The starting design is an 86-residue helical minibinder set against an HPA2-like acetyltransferase from Gammaproteobacteria. All structures and binding outcomes here come from computation, not measurement.

Target sequence: MSLIIRPYQSRDARPLAELFYASVHRSALGPYNQAQLDAWAPYPIDYGLWRQKLDLLQPLVAEQDGTLTGFMTLEPSGLIGLAFTHPDFQRQGVAQALYRQLEHRAREQGLTQLTVDASKLAKPFFAKQGFSVTSENQVQRRGKILVNWTMEKAL

Starting binder: MKKVDELIKEAIKYIEEWLKNRKNKEKQKELMKKIRKVLKKLLKEALKEGISKDDVFYRAVFKLADSDPNFDIAVLAKILKRYLEQ

Here is the predicted structure of the unmutated complex.
């Protein structure tokens, strides 16, 4: 067992973009239809834009035996912008481990609140972490409407 | 100051206001309309000033202006601020 939570490095950008794509298209199929998934994670993957985004966000990265298994981002505002687990590593504590380190970082930065706009898949996880729903949102993505929920947690 | 820079500053202002109003969904809805309108204007001015559609800056703005919420809107604010610092 070798799950490691570590800082992002730029070489992670391409496999993390692929992890996001796989998570959306493999894990979210069912709660979302294919047209919604295509709108959420379009093909082809824009690796250059993902590199720029991840270099700016500096996520926490989960790694197990050399494989990237998940990542989470924390904005200075307390917004958790991205939170994804590789579909082949579900229910192995990856999201929990990422969140524990992310919450620790938030407290060290003096944040008093965390927020997230959680998908149908992520909502139960954040509820378990003590987040409460404050609104239901209809988000437009390339002409498709996807529902998510704003959730908050006081620190 | 370039017209692109003015539009960038306007977009940042609305995005930051949007981030501060997460508990007021009506206000956020109004701000998002303003953000998308400014971003569409920004795309047109960027092309006039010689910024390529292949530039990663252009693609970031285009994706949010075209209702692509795959990007955290706070990331766009960072991209816009970084562009102003060049």
């Amino acid at each position: 067992m070798s799950l490691i939570i570590r800082p992002y490095q730029s070489r992670d950008a391409r496999p993390l973009a692929e992890l996001f794509y796989a998570s959306v298209h493999r894990s979210a199929l069912g709660p979302y239809n294919q047209a919604q998934l295509d709108a959420w994670a379009p093909y082809p993957i824009d690796y250059g834009l993902w590199r720029q985004k991840l270099d700016l966000l500096q996520p926490l990265v989960a790694e197990q035996d050399g494989t990237l298994t998940g990542f989470m981002t924390l904005e200075p505002s307390g917004l958790i912008g991205l939170a994804f687990t590789h579909p082949d590593f579900q229910r192995q504590g990856v999201a929990q481990a990422l969140y524990r380190q992310l919450e620790h970082r938030a407290r060290e930065q003096g944040l008093t609140q965390l927020t997230v706009d959680a998908s149908k898949l992520a909502k139960p996880f954040f509820a378990k972490q003590g987040f409460s729903v404050t609104s239901e949102n209809q988000v437009q993505r390339r002409g498709k409407i996807l529902v998510n929920w704003t959730m908050e947690k006081a620190l | 100051m370039k017209k692109v820079d003015e539009l960038i500053k306007e977009a940042i202002k609305y995005i930051e206001e949007w981030l501060k109003n997460r508990k007021n969904k009506e206000k956020q809805k109004e701000l998002m309309k303003k953000i998308r309108k400014v971003l569409k204007k920004l795309l047109k001015e960027a092309l006039k000033e010689g910024i390529s559609k292949d530039d990663v800056f252009y693609r970031a703005v285009f994706k949010l202006a075209d209702s692509d919420p795959n990007f955290d809107i706070a990331v766009l604010a960072k991209i816009l601020k970084r562009y102003l610092e060049q």

On binder helix 4, V75, K78, I79 and R82 lie along target Q52, K53, L56 and L57, and K78 pairs with target E75. From helix 3, R59 and K63 form salt bridges with target D46. In the binder's loops, R22 pairs with target D117 and P69 rests on target V139. Each variant is compared with its parent sequence, the best design so far, and every substitution is in the binder.

## V75S

Would the V75S variant be predicted to bind less well than the parent sequence? Yes, far less well. On helix 4, V75 rests against target K53 and L57, whereas the serine variant has no reliable placement. A small polar side chain probably covers this leucine and the lysine's hydrocarbon stem poorly.

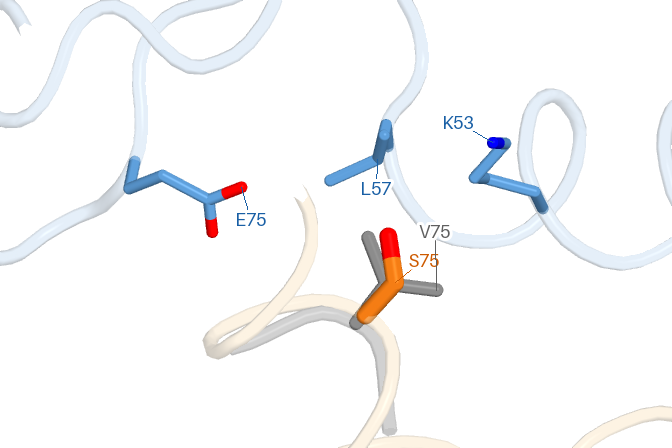
V75S beside target K53, L57 and E75, with the old side chain gray, the new one orange and target residues blue. Each close-up shows one of several predicted models, with close polar atoms joined by dashes; some don't hold up in repeat predictions, and the text doesn't count them.

## F62L and F71H

How does the variant with F62L and F71H fare in the predictions? Far worse. Neither F62 on helix 3 nor F71 on helix 4 holds a steady target contact, yet the variant's position becomes uncertain. The phenylalanines may support the binder's fold, though their effects cannot be separated.

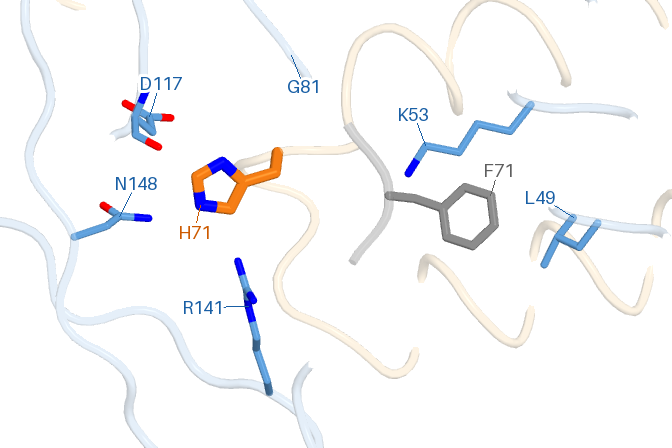
F71H laid onto the parent's pose, near target L49, K53, D117 and R141.

## F71K

Is predicted binding lower or higher after F71K? Much lower. F71 has no regular target partner to lose, but with lysine the binder finds no dependable fit. A flexible, charged chain may be a poor replacement for a ring at this end of helix 4.

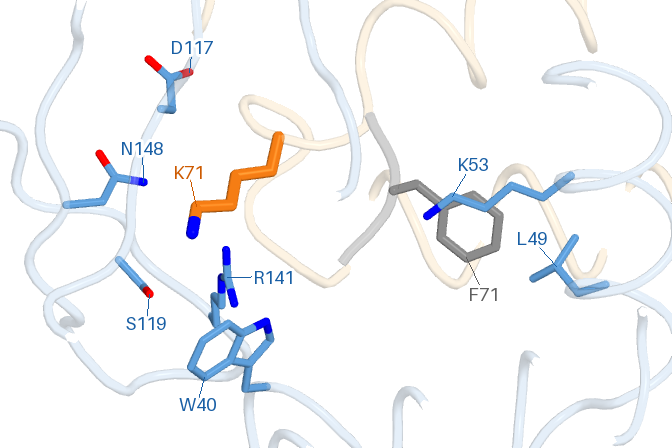
F71K overlaid on the parent's pose, near target W40, K53, D117 and R141.

## A77K

Would A77K be expected to weaken binding? Yes, greatly. A77 on helix 4 makes no consistent target contact, and the variant cannot be placed with confidence. The contacts do not explain this, though lysine might crowd the binder's own helices.

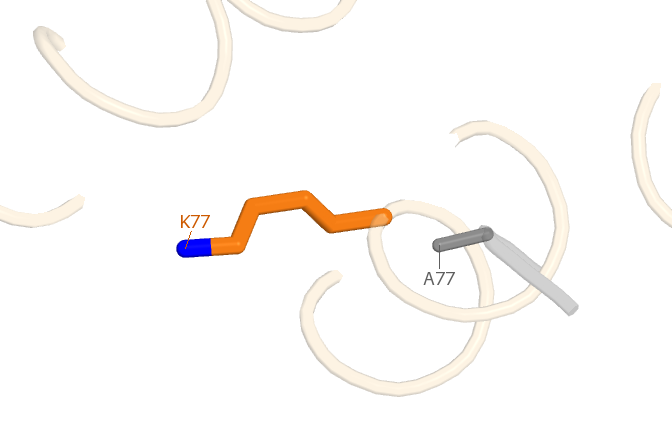
A77K, with no target residue close enough to be drawn.

## P69H

How is P69H predicted to fare against the parent sequence? Much worse. The loop proline leans on target V139, and with histidine no convincing complex emerges. The larger ring may be hard to accommodate beside this target strand.

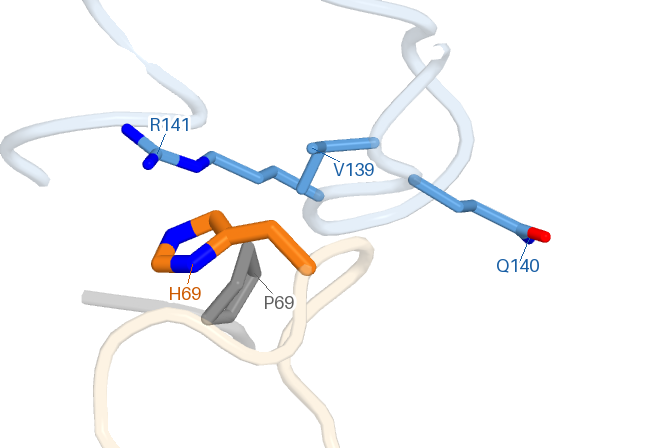
P69H laid onto the parent's pose, beside target V139, Q140 and R141.

## D68H

Is modelled binding lower or higher after D68H? Far lower. Loop residue D68 has no steady hold on the target, and the variant's placement is unreliable. No lost contact accounts for this, but aspartate may shape the loop or suit the nearby positive charge.

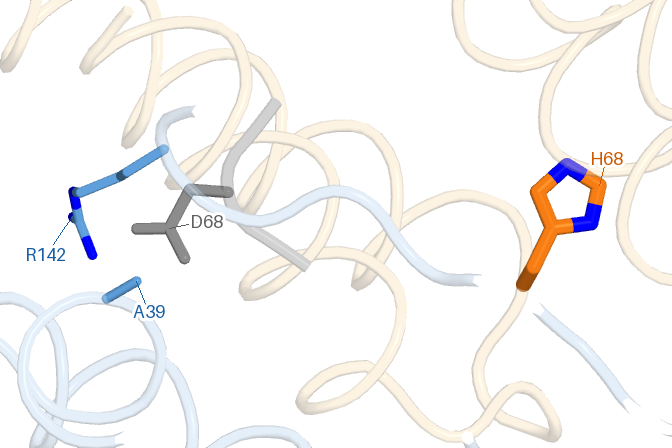
D68H overlaid on the parent's pose, near target A39 and R142.

## S67M and N70F

Would S67M with N70F be predicted to bind less well? Yes, by a wide margin. Loop residue S67 only grazes target Q140, R141 and R142, while N70 on helix 4 has no firm contact. The variant lacks a clear binding position, perhaps because one or both bulky, nonpolar replacements fit badly here.

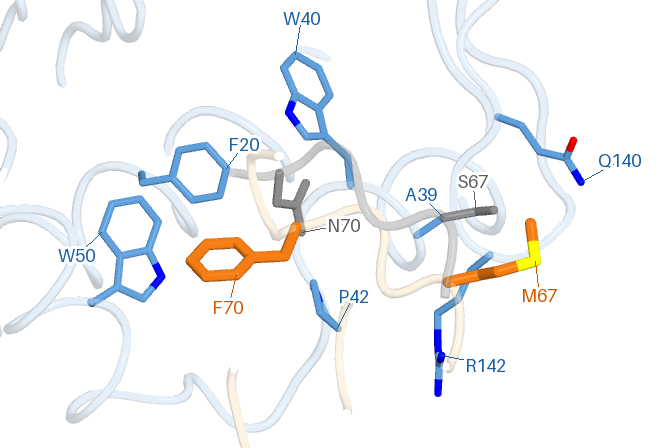
S67M and N70F among target W40, P42, Q140 and R142.

## A74V

How does the A74V variant compare with the parent sequence in the predictions? It fares better. A74 on helix 4 has no steady contact, whereas valine reaches target E75, its extra methyl groups plausibly filling a gap beside the glutamate's stem.

Elsewhere, binder K23 gains a salt bridge with target E152. Binder R59 loses its bridge to target D46, and binder I79 and R82 loosen from target Q52 and L56, respectively. A74V is carried forward into the parent sequence.

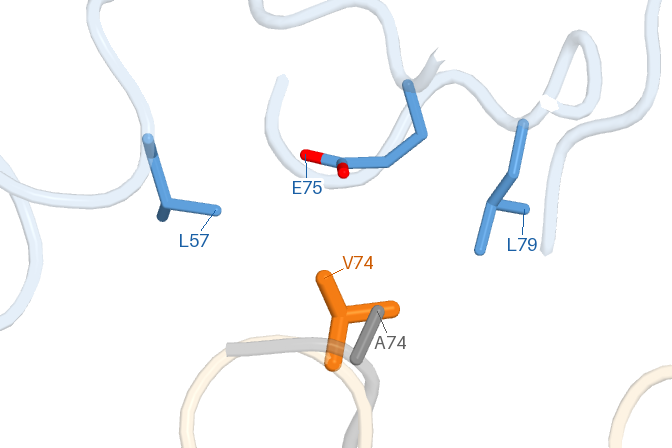
A74V beside target L57, E75 and L79.

## L64F

Is computed binding lower or higher after L64F? Much lower. In the new parent, L64 on helix 3 sits against target L49, and phenylalanine loses that contact. Binder V56 and I79 gain packing against target Q52 and binder R59 regains target D46, but these do not compensate. The larger ring may alter how helix 3 is seated.

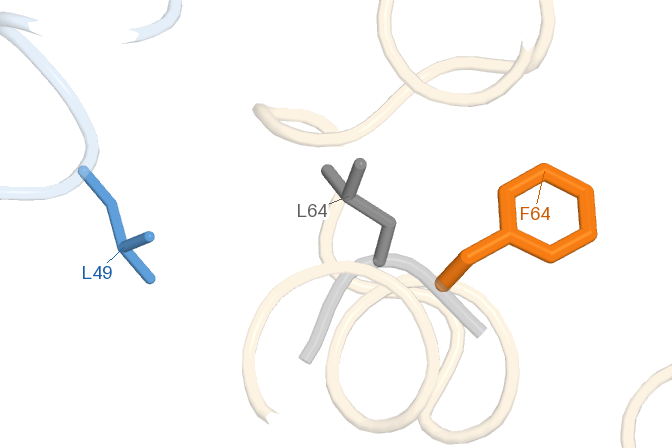
L64F beside target L49.

## K25N

Would the K25N variant be expected to bind less well? Yes, much less well. K25 on helix 2 just brushes target S135, N137 and T150, and the variant has no trustworthy placement. Lysine's reach or charge may matter, although such light contacts hardly explain so large a loss.

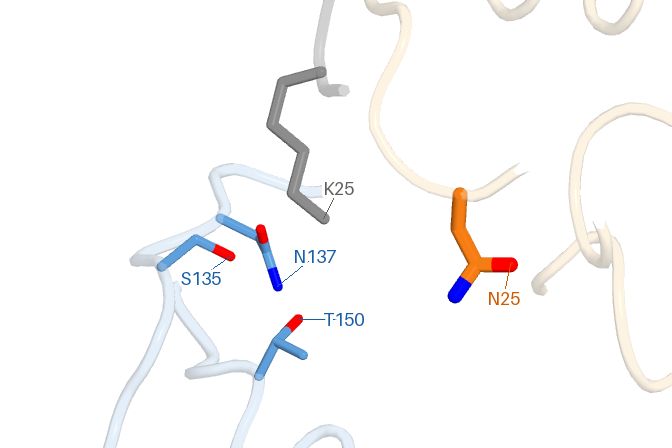
K25N laid onto the parent's pose, near target S135, N137 and T150.

## R82M

Briefly, how is the R82M variant predicted to fare? Worse. R82 on helix 4 only skims target L56, while methionine packs against it, so closer contact does not bring a better result. Arginine's charge may be useful at this edge of the interface.

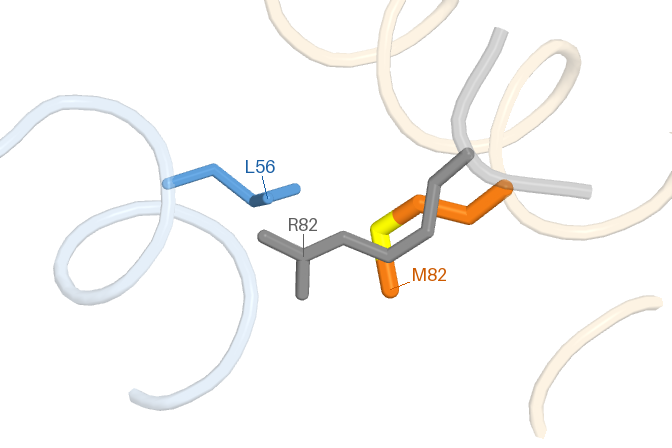
R82M beside target L56.

## K25T and I79Q

Is predicted binding lower or higher after K25T and I79Q? Far lower. In the parent, K25 lightly touches target S135, N137 and T150, and I79 on helix 4 covers target L56. The variant's position is uncertain. Shortening the lysine, putting a polar amide against leucine, or both could be responsible.

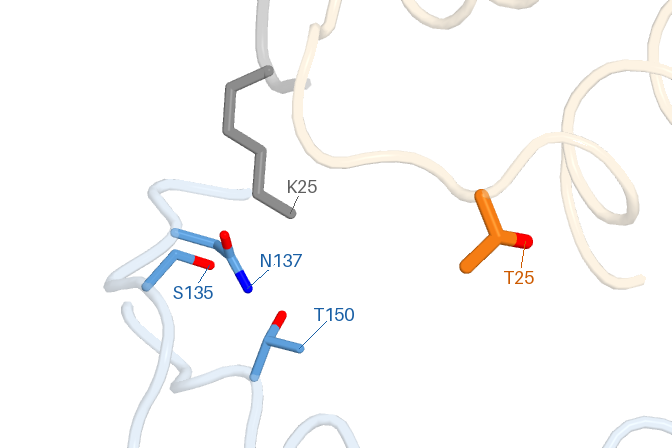
K25T overlaid on the parent's pose, near target S135, N137 and T150.

## D68H in the A74V parent

Would D68H be predicted to weaken binding now that the parent sequence carries A74V? Yes, severely again. Here D68 lies against target Q140 and hydrogen bonds to its backbone, while the histidine variant has no reliable fit. Losses in both parents suggest that this loop position suits a small, negatively charged side chain.

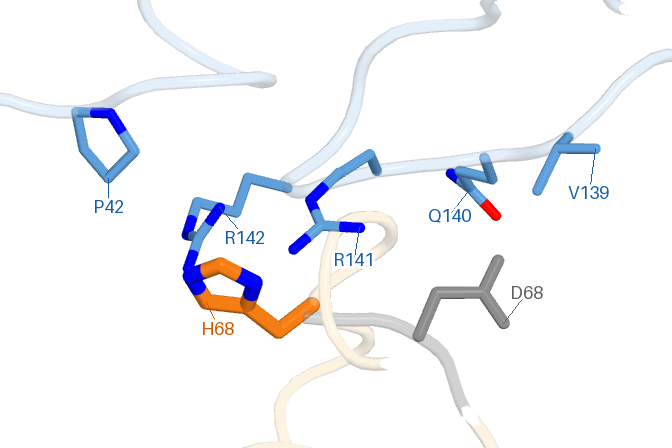
D68H laid onto the parent's pose, beside target V139, Q140, R141 and R142.

## V75D and I79T

How does the variant with V75D and I79T fare in the modelling? Far worse. Binder V75 and I79 together cover target K53, L56 and L57, and without them no convincing arrangement appears. Aspartate could in principle pair with K53, but this result and V75S both suggest a need for nonpolar packing. I79T may share the blame.

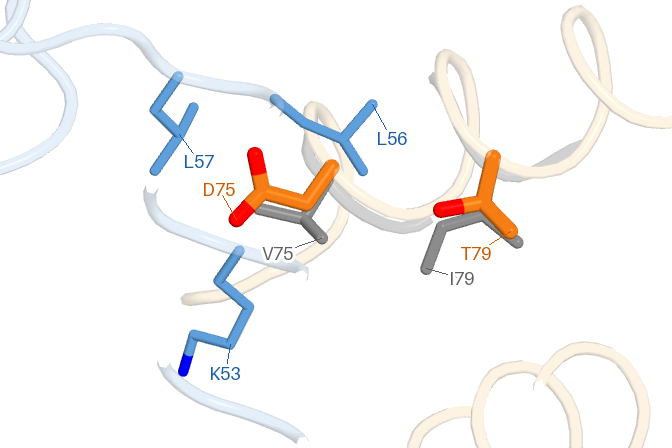
V75D and I79T overlaid on the parent's pose, facing target K53, L56 and L57.

## F71E and K78Y

Is expected binding lower or higher after F71E and K78Y? Much lower. In this parent, F71 rests on target V139 and R141, while K78 lies along target L56 and pairs with target E75. The variant cannot be positioned reliably. It gives up both the ring at 71 and the charge at 78, and either could matter.

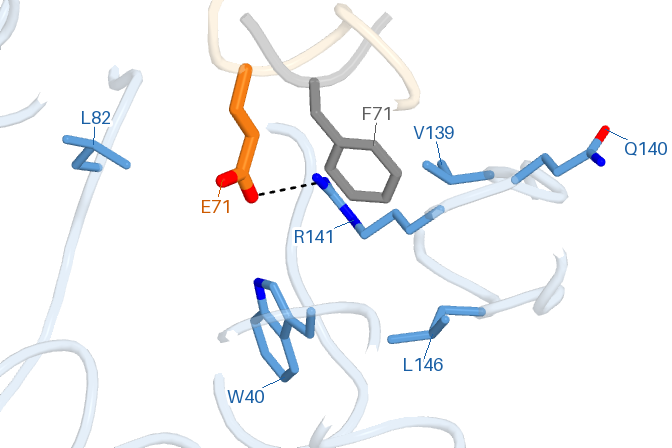
F71E among target W40, L82, V139 and R141.

## P69S

Would the P69S variant be predicted to bind less well than the parent sequence? No, it is predicted to bind far better. P69 has no steady contact in this parent, whereas serine hydrogen bonds to target R141. Its neighbor D68 gains a backbone-to-backbone hydrogen bond with target Q140. Serine probably lets the loop settle against the strand, being less rigid than proline and smaller than histidine.

Binder V56 also meets target Q52, and binder R59 recovers target D46. Binder K23 loses its bridge to target E152, and binder K63 and L64 come off target L49. P69S joins A74V in the parent sequence.

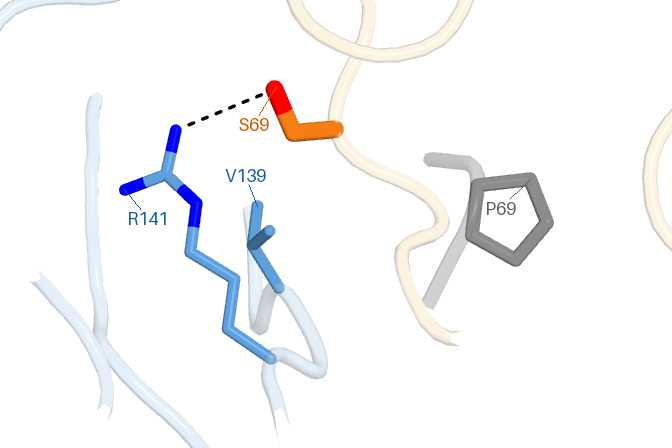
P69S beside target V139 and R141, with the old binder laid onto the new pose.

## K63F and F71H

How is the variant with K63F and F71H predicted to fare? Better. On helix 3, K63 forms a salt bridge with target D46, while phenylalanine instead nestles against target P42, L49 and R142, whose hydrocarbon surfaces should suit a ring. F71 by now faces target L57, G81 and L82, and histidine keeps those contacts.

Binder D66 gains packing and a backbone-to-backbone hydrogen bond with target R142, while binder S69 loses its bond to target R141. Neither substitution can be credited alone, and the earlier loss with F71H may reflect F62L or that parent's different fit. Both K63F and F71H are carried forward.

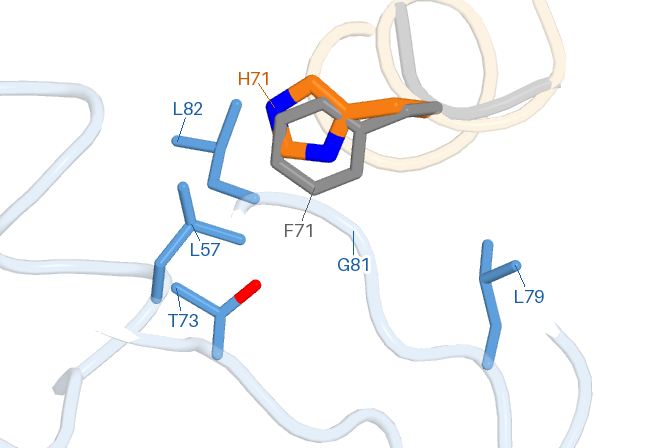
F71H beside target L57, G81 and L82.

## D66P and I79T

Is modelled binding lower or higher after D66P and I79T? Lower. Loop residue D66 hydrogen bonds to target Q140 and the backbones of target R142 and G143. Proline, which lacks both a backbone NH and a polar side chain, keeps none of these bonds. I79 packs against target Q52, while threonine only grazes Q52 and L56. Binder K25 also loses a hydrogen bond to target N137. Either substitution could contribute, and neither is kept.

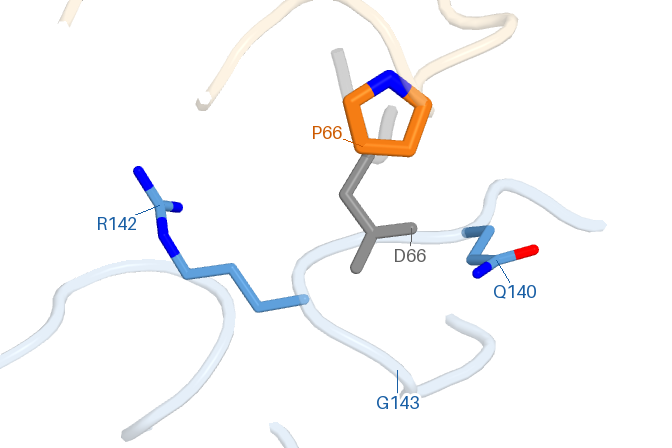
D66P beside target Q140, R142 and G143.

## What the target wants

The best design carries K63F, P69S, F71H and A74V. It is predicted to bind far better than the starting design, with a confidently modelled interface.

Final binder: MKKVDELIKEAIKYIEEWLKNRKNKEKQKELMKKIRKVLKKLLKEALKEGISKDDVFYRAVFFLADSDSNHDIVVLAKILKRYLEQ

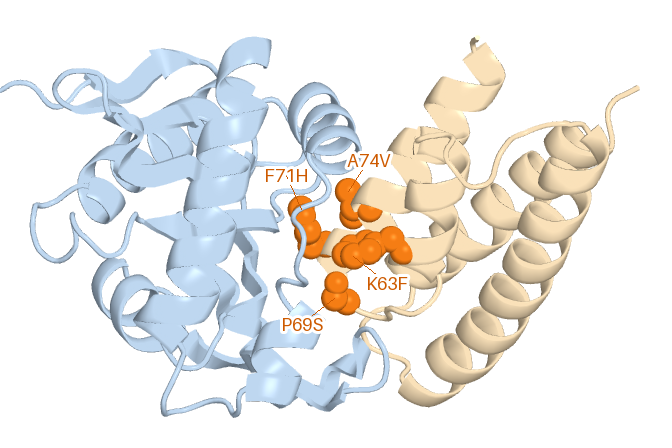
The whole final complex, with the target pale blue, the binder pale orange and side chains that differ from the start as orange spheres.

The predictions favor nonpolar side chains at binder 75 and 79, facing the target helix from Q52 to L57, and valine over alanine at 74, against target E75. The best design also has a ring at 71 beside target L57, G81 and L82, and another at 63 against target P42, L49 and R142, although F63 and H71 are supported only as a pair.

Along target Q140 to G143, the predictions favor a loop of small polar residues, with binder D66 and D68 making backbone hydrogen bonds and serine at 69. Salt bridges surround these contacts, joining binder R22, R59, D72 and K78 to target D117, D46, R141 and E75, respectively. Binder K25 and R82 also fare better than the replacements tried.

The predictions disfavor histidine at binder 68 or 69, phenylalanine at 64, lysine at 71 or 77, and polar side chains at 75. Proline at 66, glutamate at 71 and polar residues at 79 also look best avoided, though each appears only alongside another substitution.